Designing a minibinder against 6-carboxy-5,6,7,8-tetrahydropterin synthase

The starting design was a 91-residue helical minibinder, modelled with its first and third helices against the strands of a bacterial 6-carboxy-5,6,7,8-tetrahydropterin synthase. All structures and binding outcomes here are computed predictions, with no affinity measurements behind them.

Target sequence: MELKVHKLHYYLNSRHSIDNSIENAHSHTFSVGLYIEDKNNEKFLNIKKVNKVVSKYLNQFRGVLLNHKPAFQDRIPTIEHIGDLFYEELRLILMEHNYNLIQLDICENPLQIYSVSDRLW

Starting binder: GEYYTEAGQADLERLAARLFALRGGGREAREEARYYYDLLDRALRRARASPDADDPRRRYRVYDELSDETLSFTIEELANLRDWARIFAEQ

Here is the predicted structure of the unmutated complex.
Amino acid sequence: MELKVHKLHYYLNSRHSIDNSIENAHSHTFSVGLYIEDKNNEKFLNIKKVNKVVSKYLNQFRGVLLNHKPAFQDRIPTIEHIGDLFYEELRLILMEHNYNLIQLDICENPLQIYSVSDRLW
Amino acid sequence: GEYYTEAGQADLERLAARLFALRGGGREAREEARYYYDLLDRALRRARASPDADDPRRRYRVYDELSDETLSFTIEELANLRDWARIFAEQ
Repeated sequence: MELKVHKLHYYLNSRHSIDNSIENAHSHTFSVGLYIEDKNNEKFLNIKKVNKVVSKYLNQFRGVLLNHKPAFQDRIPTIEHIGDLFYEELRLILMEHNYNLIQLDICENPLQIYSVSDRLW
Repeated sequence: GEYYTEAGQADLERLAARLFALRGGGREAREEARYYYDLLDRALRRARASPDADDPRRRYRVYDELSDETLSFTIEELANLRDWARIFAEQ
């Protein structure tokens, strides 16, 4: 069975500290890539709707110090922890709209991408 | 977030997408990345010299000759996008 996905890209600017200290906080542009399968199989991806849903979720993290968000009270917002959180939450949000989030890619250094997926590649 | 605006986010996404598309490219992609590095570095130096440089919400206009567009960015956004441009220019 073929896996047919659409790849969408999103970008945000945020700050994080890998040692939880404000003095070591760094600002980055993050790239977030989403691989999305339409559960209905024969419908066009509604790109405007997906962009609206994803941007609404990501907006809470734009322009903030991630360490201060409730989601990171018990874990330091490393690139891997940010990616894991975004995958977990966006997967559920997109599922409500009949889209499967197959994989999420995230990076702060655009040559070094961290990927999360619950399927074999 | 505290510094988020829809118009500012759209400008960030437009240029970030343009830069990210240079990933893995050859000589022409590296040359385009150098153009963006120089553009952003000049804009960042001007922004840091301005009387409102300590305001993290202040946005600075940048004219991009390649796309014939004027975009606006904060100092943090300029610095971060410049770092991406440097990485791609040296890839």

The binder's N-terminal loop lay along target Asn59, Arg62 and Gly63. From the first helix, Gln9 and Glu13 engaged target Arg62, while Phe20 rested on target His9, Tyr11, Ser31 and Pro110. From the third, Glu76 and Asn80 hydrogen-bonded to target Ser27, Trp84 spanned target Tyr11, Thr29, Ser31 and Pro110, and Ile87 and Phe88 covered that proline.

1. Gly1→Glu/Tyr4→Trp/Arg23→Val/Glu76→Thr was predicted to destabilize the complex greatly. The mutant could not be placed reliably, so its contacts were unknown. The original residues had gripped target Asn59, Arg62, Pro110, Arg15 and Ser27, and no single substitution could be blamed.

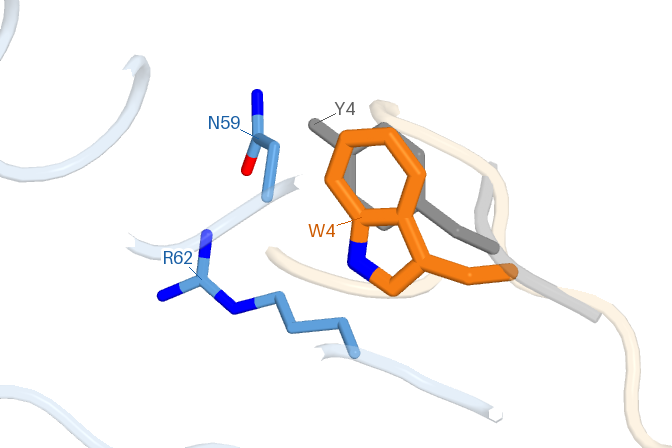
Binder Tyr4→Trp beside target Asn59 and Arg62, with the old side chain gray, the new one orange and target residues blue. The close-ups each come from a single predicted structure, whose polar contacts are dashed; the discussion ignores those that don't recur across predictions.

2. Glu2→Lys/Phe20→Tyr was predicted to destabilize the complex. Position 2 only grazed the target either way, and Tyr20 kept phenylalanine's partners, target His9, Tyr11, Ser31 and Pro110. Burying a hydroxyl may have been costly, but the contacts offered no clear explanation.

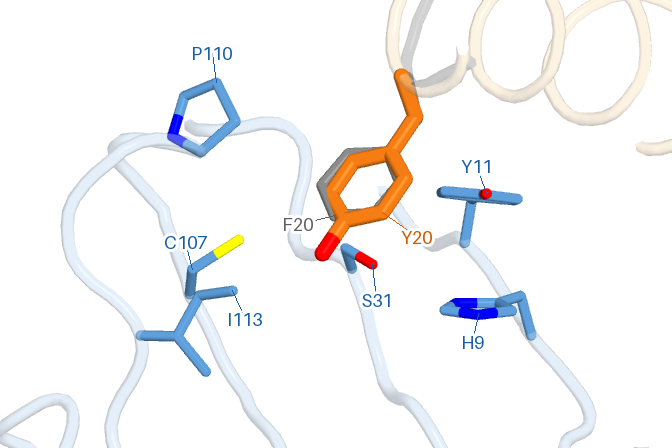
Binder Phe20→Tyr among target His9, Tyr11, Ser31 and Pro110.

3. With Phe20→Leu/Arg23→Leu, predicted stability fell sharply. Leu20 reached target Tyr11 and Pro110 but missed His9 and Ser31, suggesting it was too short for the site. Position 23 traded a hydrogen bond to the target's Pro110 backbone for contact with Leu111.

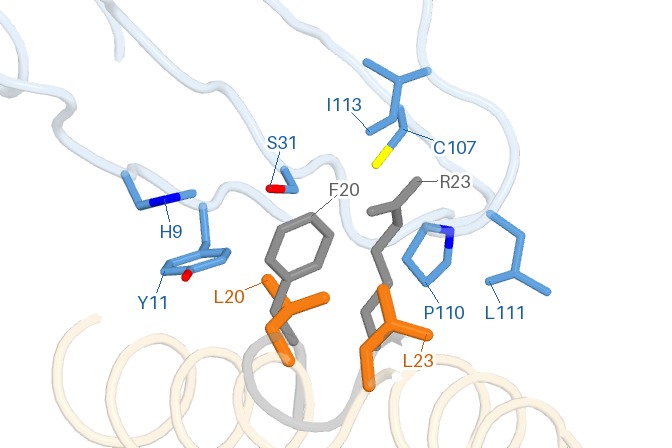
Binder Phe20→Leu/Arg23→Leu near target Tyr11, Pro110 and Leu111.

4. Tyr4→Phe/Glu13→Leu/Arg23→Leu/Glu76→Asp was predicted to destabilize the complex severely, leaving no dependable pose. Leucine could not reproduce Glu13's salt bridge to target Arg62, and the shorter aspartate may have struggled to reach target Arg15 and Ser27.

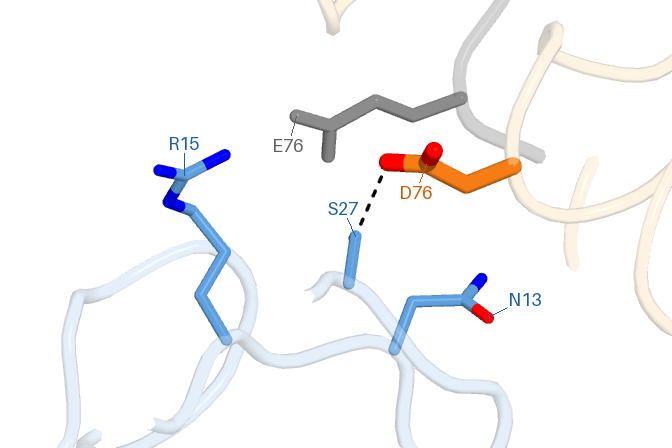
Binder Glu76→Asp with target Asn13, Arg15 and Ser27.

5. For Phe20→Met/Leu81→Asn, the prediction was strong destabilization, with an uncertain binding position. The mutant replaced the ring lying on target Tyr11 and made a leucine that merely brushed target Thr29 polar. Asparagine might have disturbed the binder's own helix, but the two effects were inseparable.

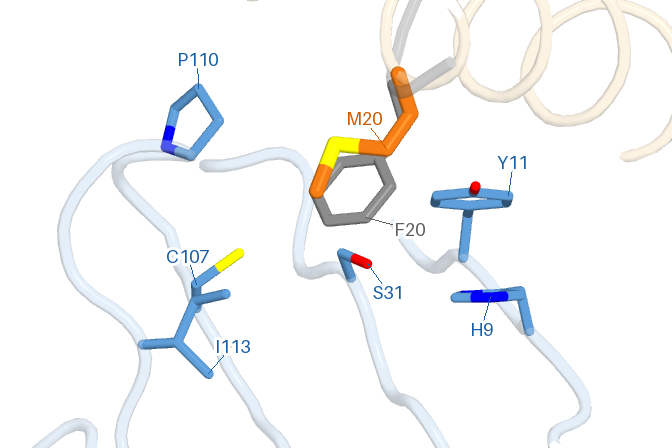
Binder Phe20→Met beside target His9, Tyr11, Ser31 and Pro110.

6. Ala17→Ser/Phe88→Leu was predicted to stabilize the complex and became the working design. Both positions kept their partners, target Tyr11 and Pro110 respectively. Binder Glu13 gained contact with Tyr11 and Phe20 with target Cys107, although Arg23 lost its backbone hydrogen bond and approached the like-charged target Lys7. The pair may have let the helices settle more snugly.

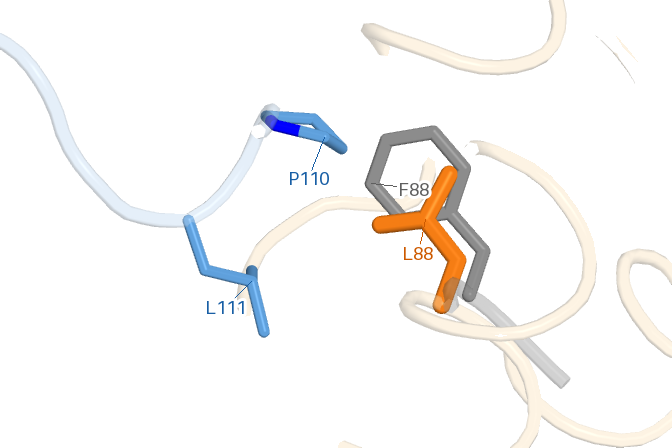
Binder Phe88→Leu next to target Pro110 and Leu111.

7. Tyr3→Leu/Ile87→Leu left predicted stability essentially unchanged and was not kept. Leu3 touched target Gly63 and formed a backbone hydrogen bond with it, where tyrosine had lacked steady contact. Leu87 only skimmed target Asn109, Pro110 and Leu111, which isoleucine had covered. Gain and loss may have cancelled.

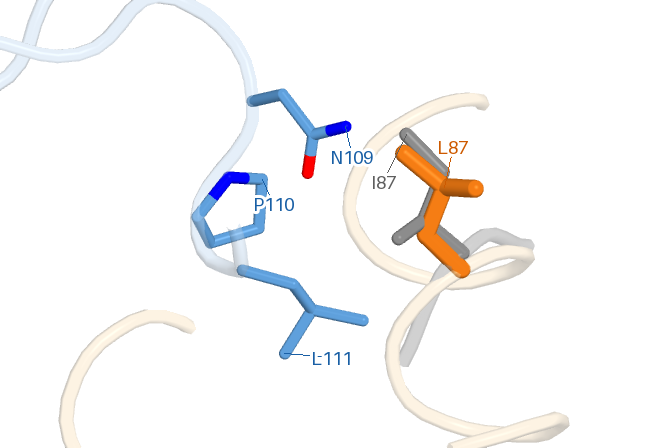
Binder Ile87→Leu beside target Asn109, Pro110 and Leu111.

8. Glu2→His/Leu12→Tyr/Glu13→Asp/Glu76→Val was predicted to destabilize the complex. Binder Tyr12 added contacts with target Tyr11 and Thr29, including a hydrogen bond to the latter. However, Asp13 lost the salt bridge to target Arg62, and Val76 gave up contact with target Arg15 and the hydrogen bond to Ser27. These losses may have outweighed the extra packing.

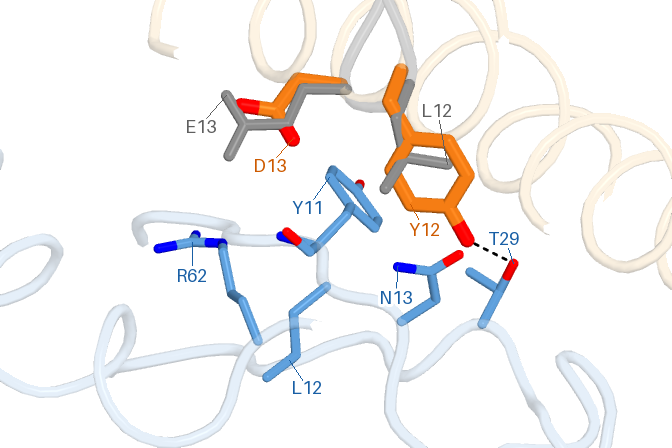
Binder Leu12→Tyr/Glu13→Asp with target Tyr11, Thr29 and Arg62.

9. Leu12→Phe/Ser17→Ala/Phe20→Leu/Leu88→Phe brought a large predicted destabilization. Besides undoing mutant 6, it shrank position 20's five target partners to Tyr11 alone. Binder Phe12 reached target Tyr11 and Thr29 but left target Leu12, and binder Glu13's salt bridge disappeared. Leucine again seemed to underfill position 20.

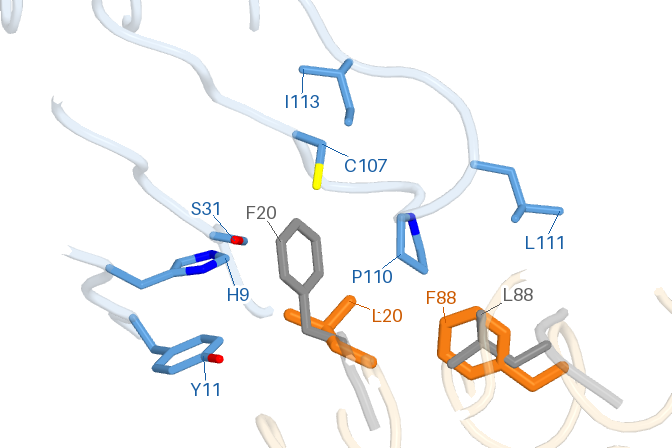
Binder Phe20→Leu/Leu88→Phe near target Tyr11, Ser31, Pro110 and Leu111.

10. Phe20→Val/Glu77→Asn was predicted to destabilize the complex heavily. Val20 scarcely reached target Tyr11 and lost its other partners, while position 77 remained marginal to target Asn13. Binder Glu13's salt bridge also broke. The small valine was the likelier cause.

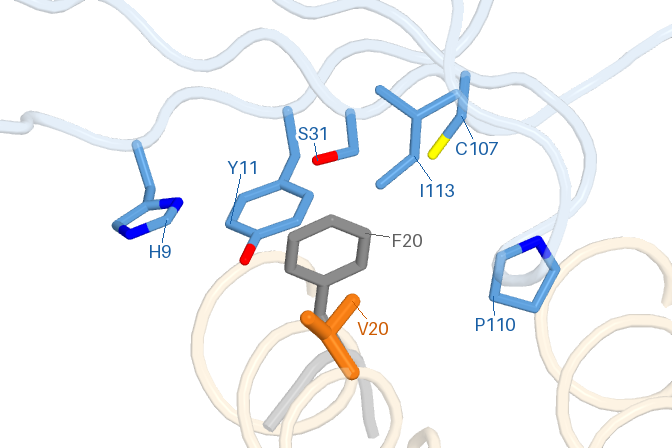
Binder Phe20→Val among target His9, Tyr11, Ser31 and Pro110.

11. Gly1→Asn/Glu13→Asn/Phe20→Met/Pro56→Arg was predicted to stabilize the complex, making it the new working design. Asn1 hydrogen-bonded to the backbone of target Asn59 as well as Arg62. Arg56 bonded to the target's Gly63 backbone, which proline had not reached, though it neared the positive target Arg15. Binder Asn13 kept target Tyr11 but lost the salt bridge. Met20 relinquished target His9 and Cys107 yet still spanned Tyr11, Ser31 and Pro110. Methionine, also tried in mutant 5, was thus tolerated in this setting, and the new hydrogen bonds may have offset the losses.

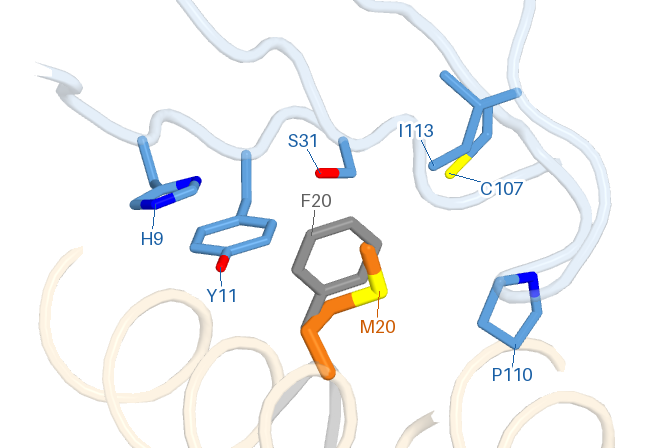
Binder Phe20→Met with target Tyr11, Ser31 and Pro110.

12. Under Tyr3→Lys/Leu12→Phe/Glu77→Arg/Ile87→Leu, the complex was predicted to be far less stable. Lys3 left target Gly63, and binder Asn1 lost both backbone hydrogen bonds. Phe12 shifted from target Tyr11 and Leu12 to Asn13 and Thr29, and Leu87 from target Pro110 and Leu111 to Asn109. Arg77 still touched target Asn13. Both ends of the interface appeared to loosen.

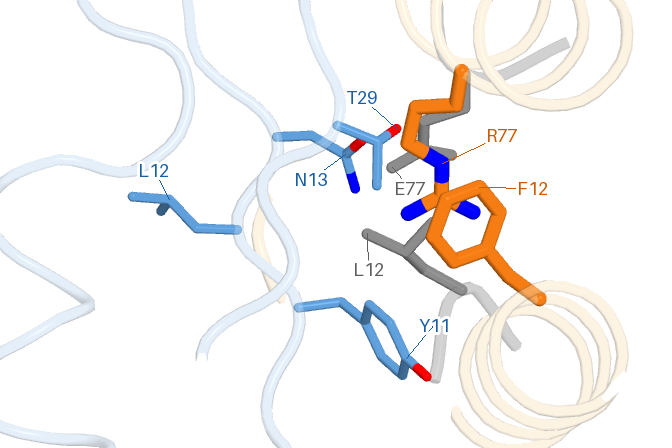
Binder Leu12→Phe/Glu77→Arg beside target Tyr11, Leu12, Asn13 and Thr29.

13. Tyr3→Arg/Ile87→Met/Leu88→Arg/Gln91→Trp was predicted to destabilize the complex greatly, and no credible arrangement emerged. Ile87 and Leu88 had formed a nonpolar cover over target Pro110, a role for which charged arginine seemed poorly suited.

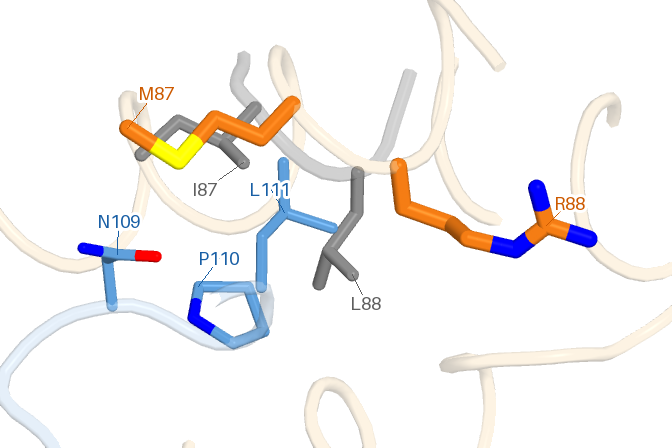
Binder Ile87→Met/Leu88→Arg near target Asn109, Pro110 and Leu111.

14. Gln9→Trp/Arg23→Glu/Glu76→Gln/Asn80→Trp gave a steep predicted loss of stability and no trustworthy pose. Gln9 had hydrogen-bonded to target Tyr11 and Arg62, and Asn80 to target Asn13 and Ser27. Bulky tryptophans probably could not reproduce those bonds, whatever Glu23 offered the nearby target Lys7.

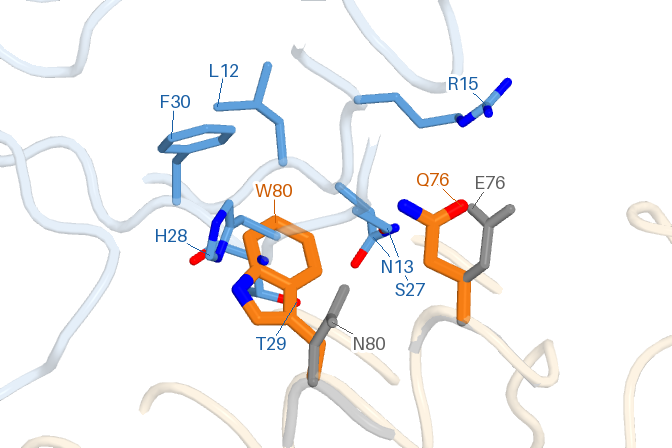
Binder Glu76→Gln/Asn80→Trp laid onto the earlier design's pose, near target Asn13, Arg15, Ser27 and His28.

15. Ala16→Phe/Met20→Ala/Glu76→Pro/Glu77→Asp was predicted to destabilize the complex severely, with its placement unresolved. Phenylalanine may have crowded target Tyr11 where alanine had fitted, Ala20 lacked methionine's reach, and proline risked distorting the third helix.

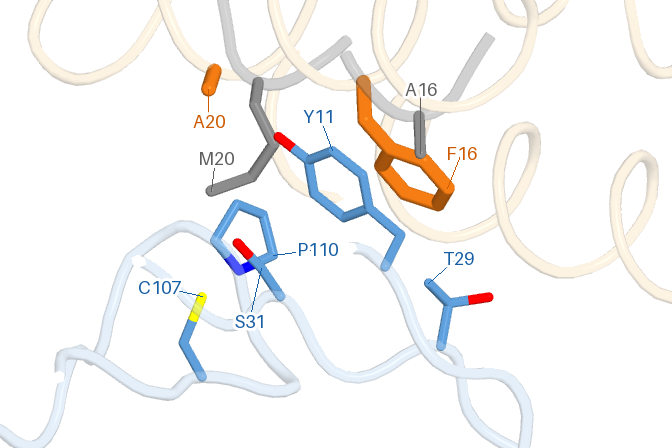
Binder Ala16→Phe/Met20→Ala beside target Tyr11, Ser31 and Pro110.

16. For Asn13→Leu/Ala16→Pro/Arg23→Gln/Leu88→Gln, strong destabilization was predicted, again without a reliable pose. Proline could have kinked the helix facing target Tyr11, while the glutamines replaced two residues that had rested on target Pro110.

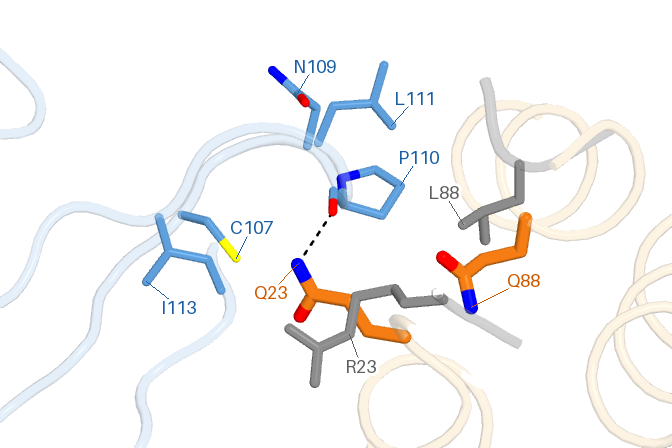
Binder Arg23→Gln/Leu88→Gln near target Pro110 and Leu111.

17. Asn1→Arg/Ser17→Thr/Glu76→Lys/Leu88→Ser was predicted to destabilize the complex greatly, and its contacts could not be established. Arg1 and Lys76 may have been repelled by target Arg62 and Arg15, and serine offered little of leucine's nonpolar surface to target Pro110.

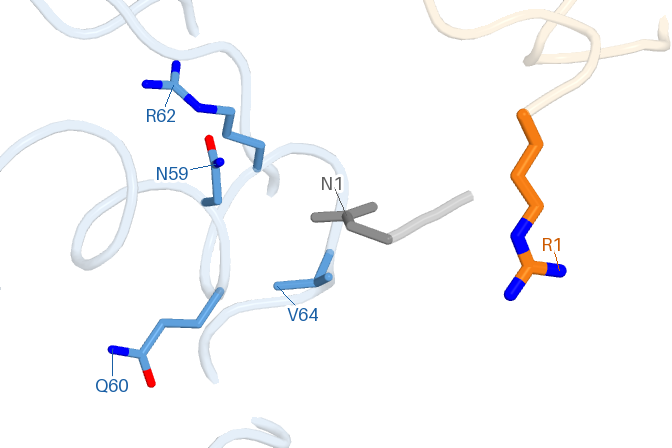
Binder Asn1→Arg laid onto the earlier design's pose, beside target Asn59, Gln60, Arg62 and Val64.

The best design overall was mutant 11, carrying Gly1→Asn/Glu13→Asn/Ala17→Ser/Phe20→Met/Pro56→Arg/Phe88→Leu. It was predicted to form a more stable complex than the starting design, with a confidently modelled interface.

Final binder: NEYYTEAGQADLNRLASRLMALRGGGREAREEARYYYDLLDRALRRARASPDADDRRRRYRVYDELSDETLSFTIEELANLRDWARILAEQ

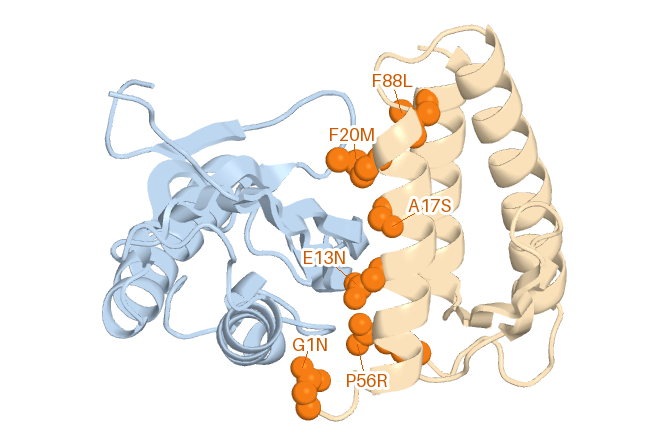
The final complex, with the target pale blue, the binder pale orange and side chains that differ from the start as orange spheres.

The predictions favored a binder that covers target Tyr11 and Pro110 with close-fitting side chains: Trp84 across both, small residues at 16 and 17, Leu12 alongside, and nonpolar Ile87 and Leu88 over the proline. Position 20 appeared to need a hydrophobic residue long enough to reach target Ser31, such as methionine or phenylalanine. Around this patch, they favored hydrogen bonds from binder Gln9 to target Tyr11 and Arg62, from Asn80 to target Asn13 and Ser27, and from Asn1 and Arg56 to the backbone of target Asn59, Arg62 and Gly63. The salt bridge from position 13 was dispensable in the best design.

Substitutions always came in groups, so the cautions are inferences. The predictions argued against leucine or smaller residues at binder position 20, aromatic rings at 12, polar residues at 88, prolines within the contact helices, and replacing Arg23 or Glu76.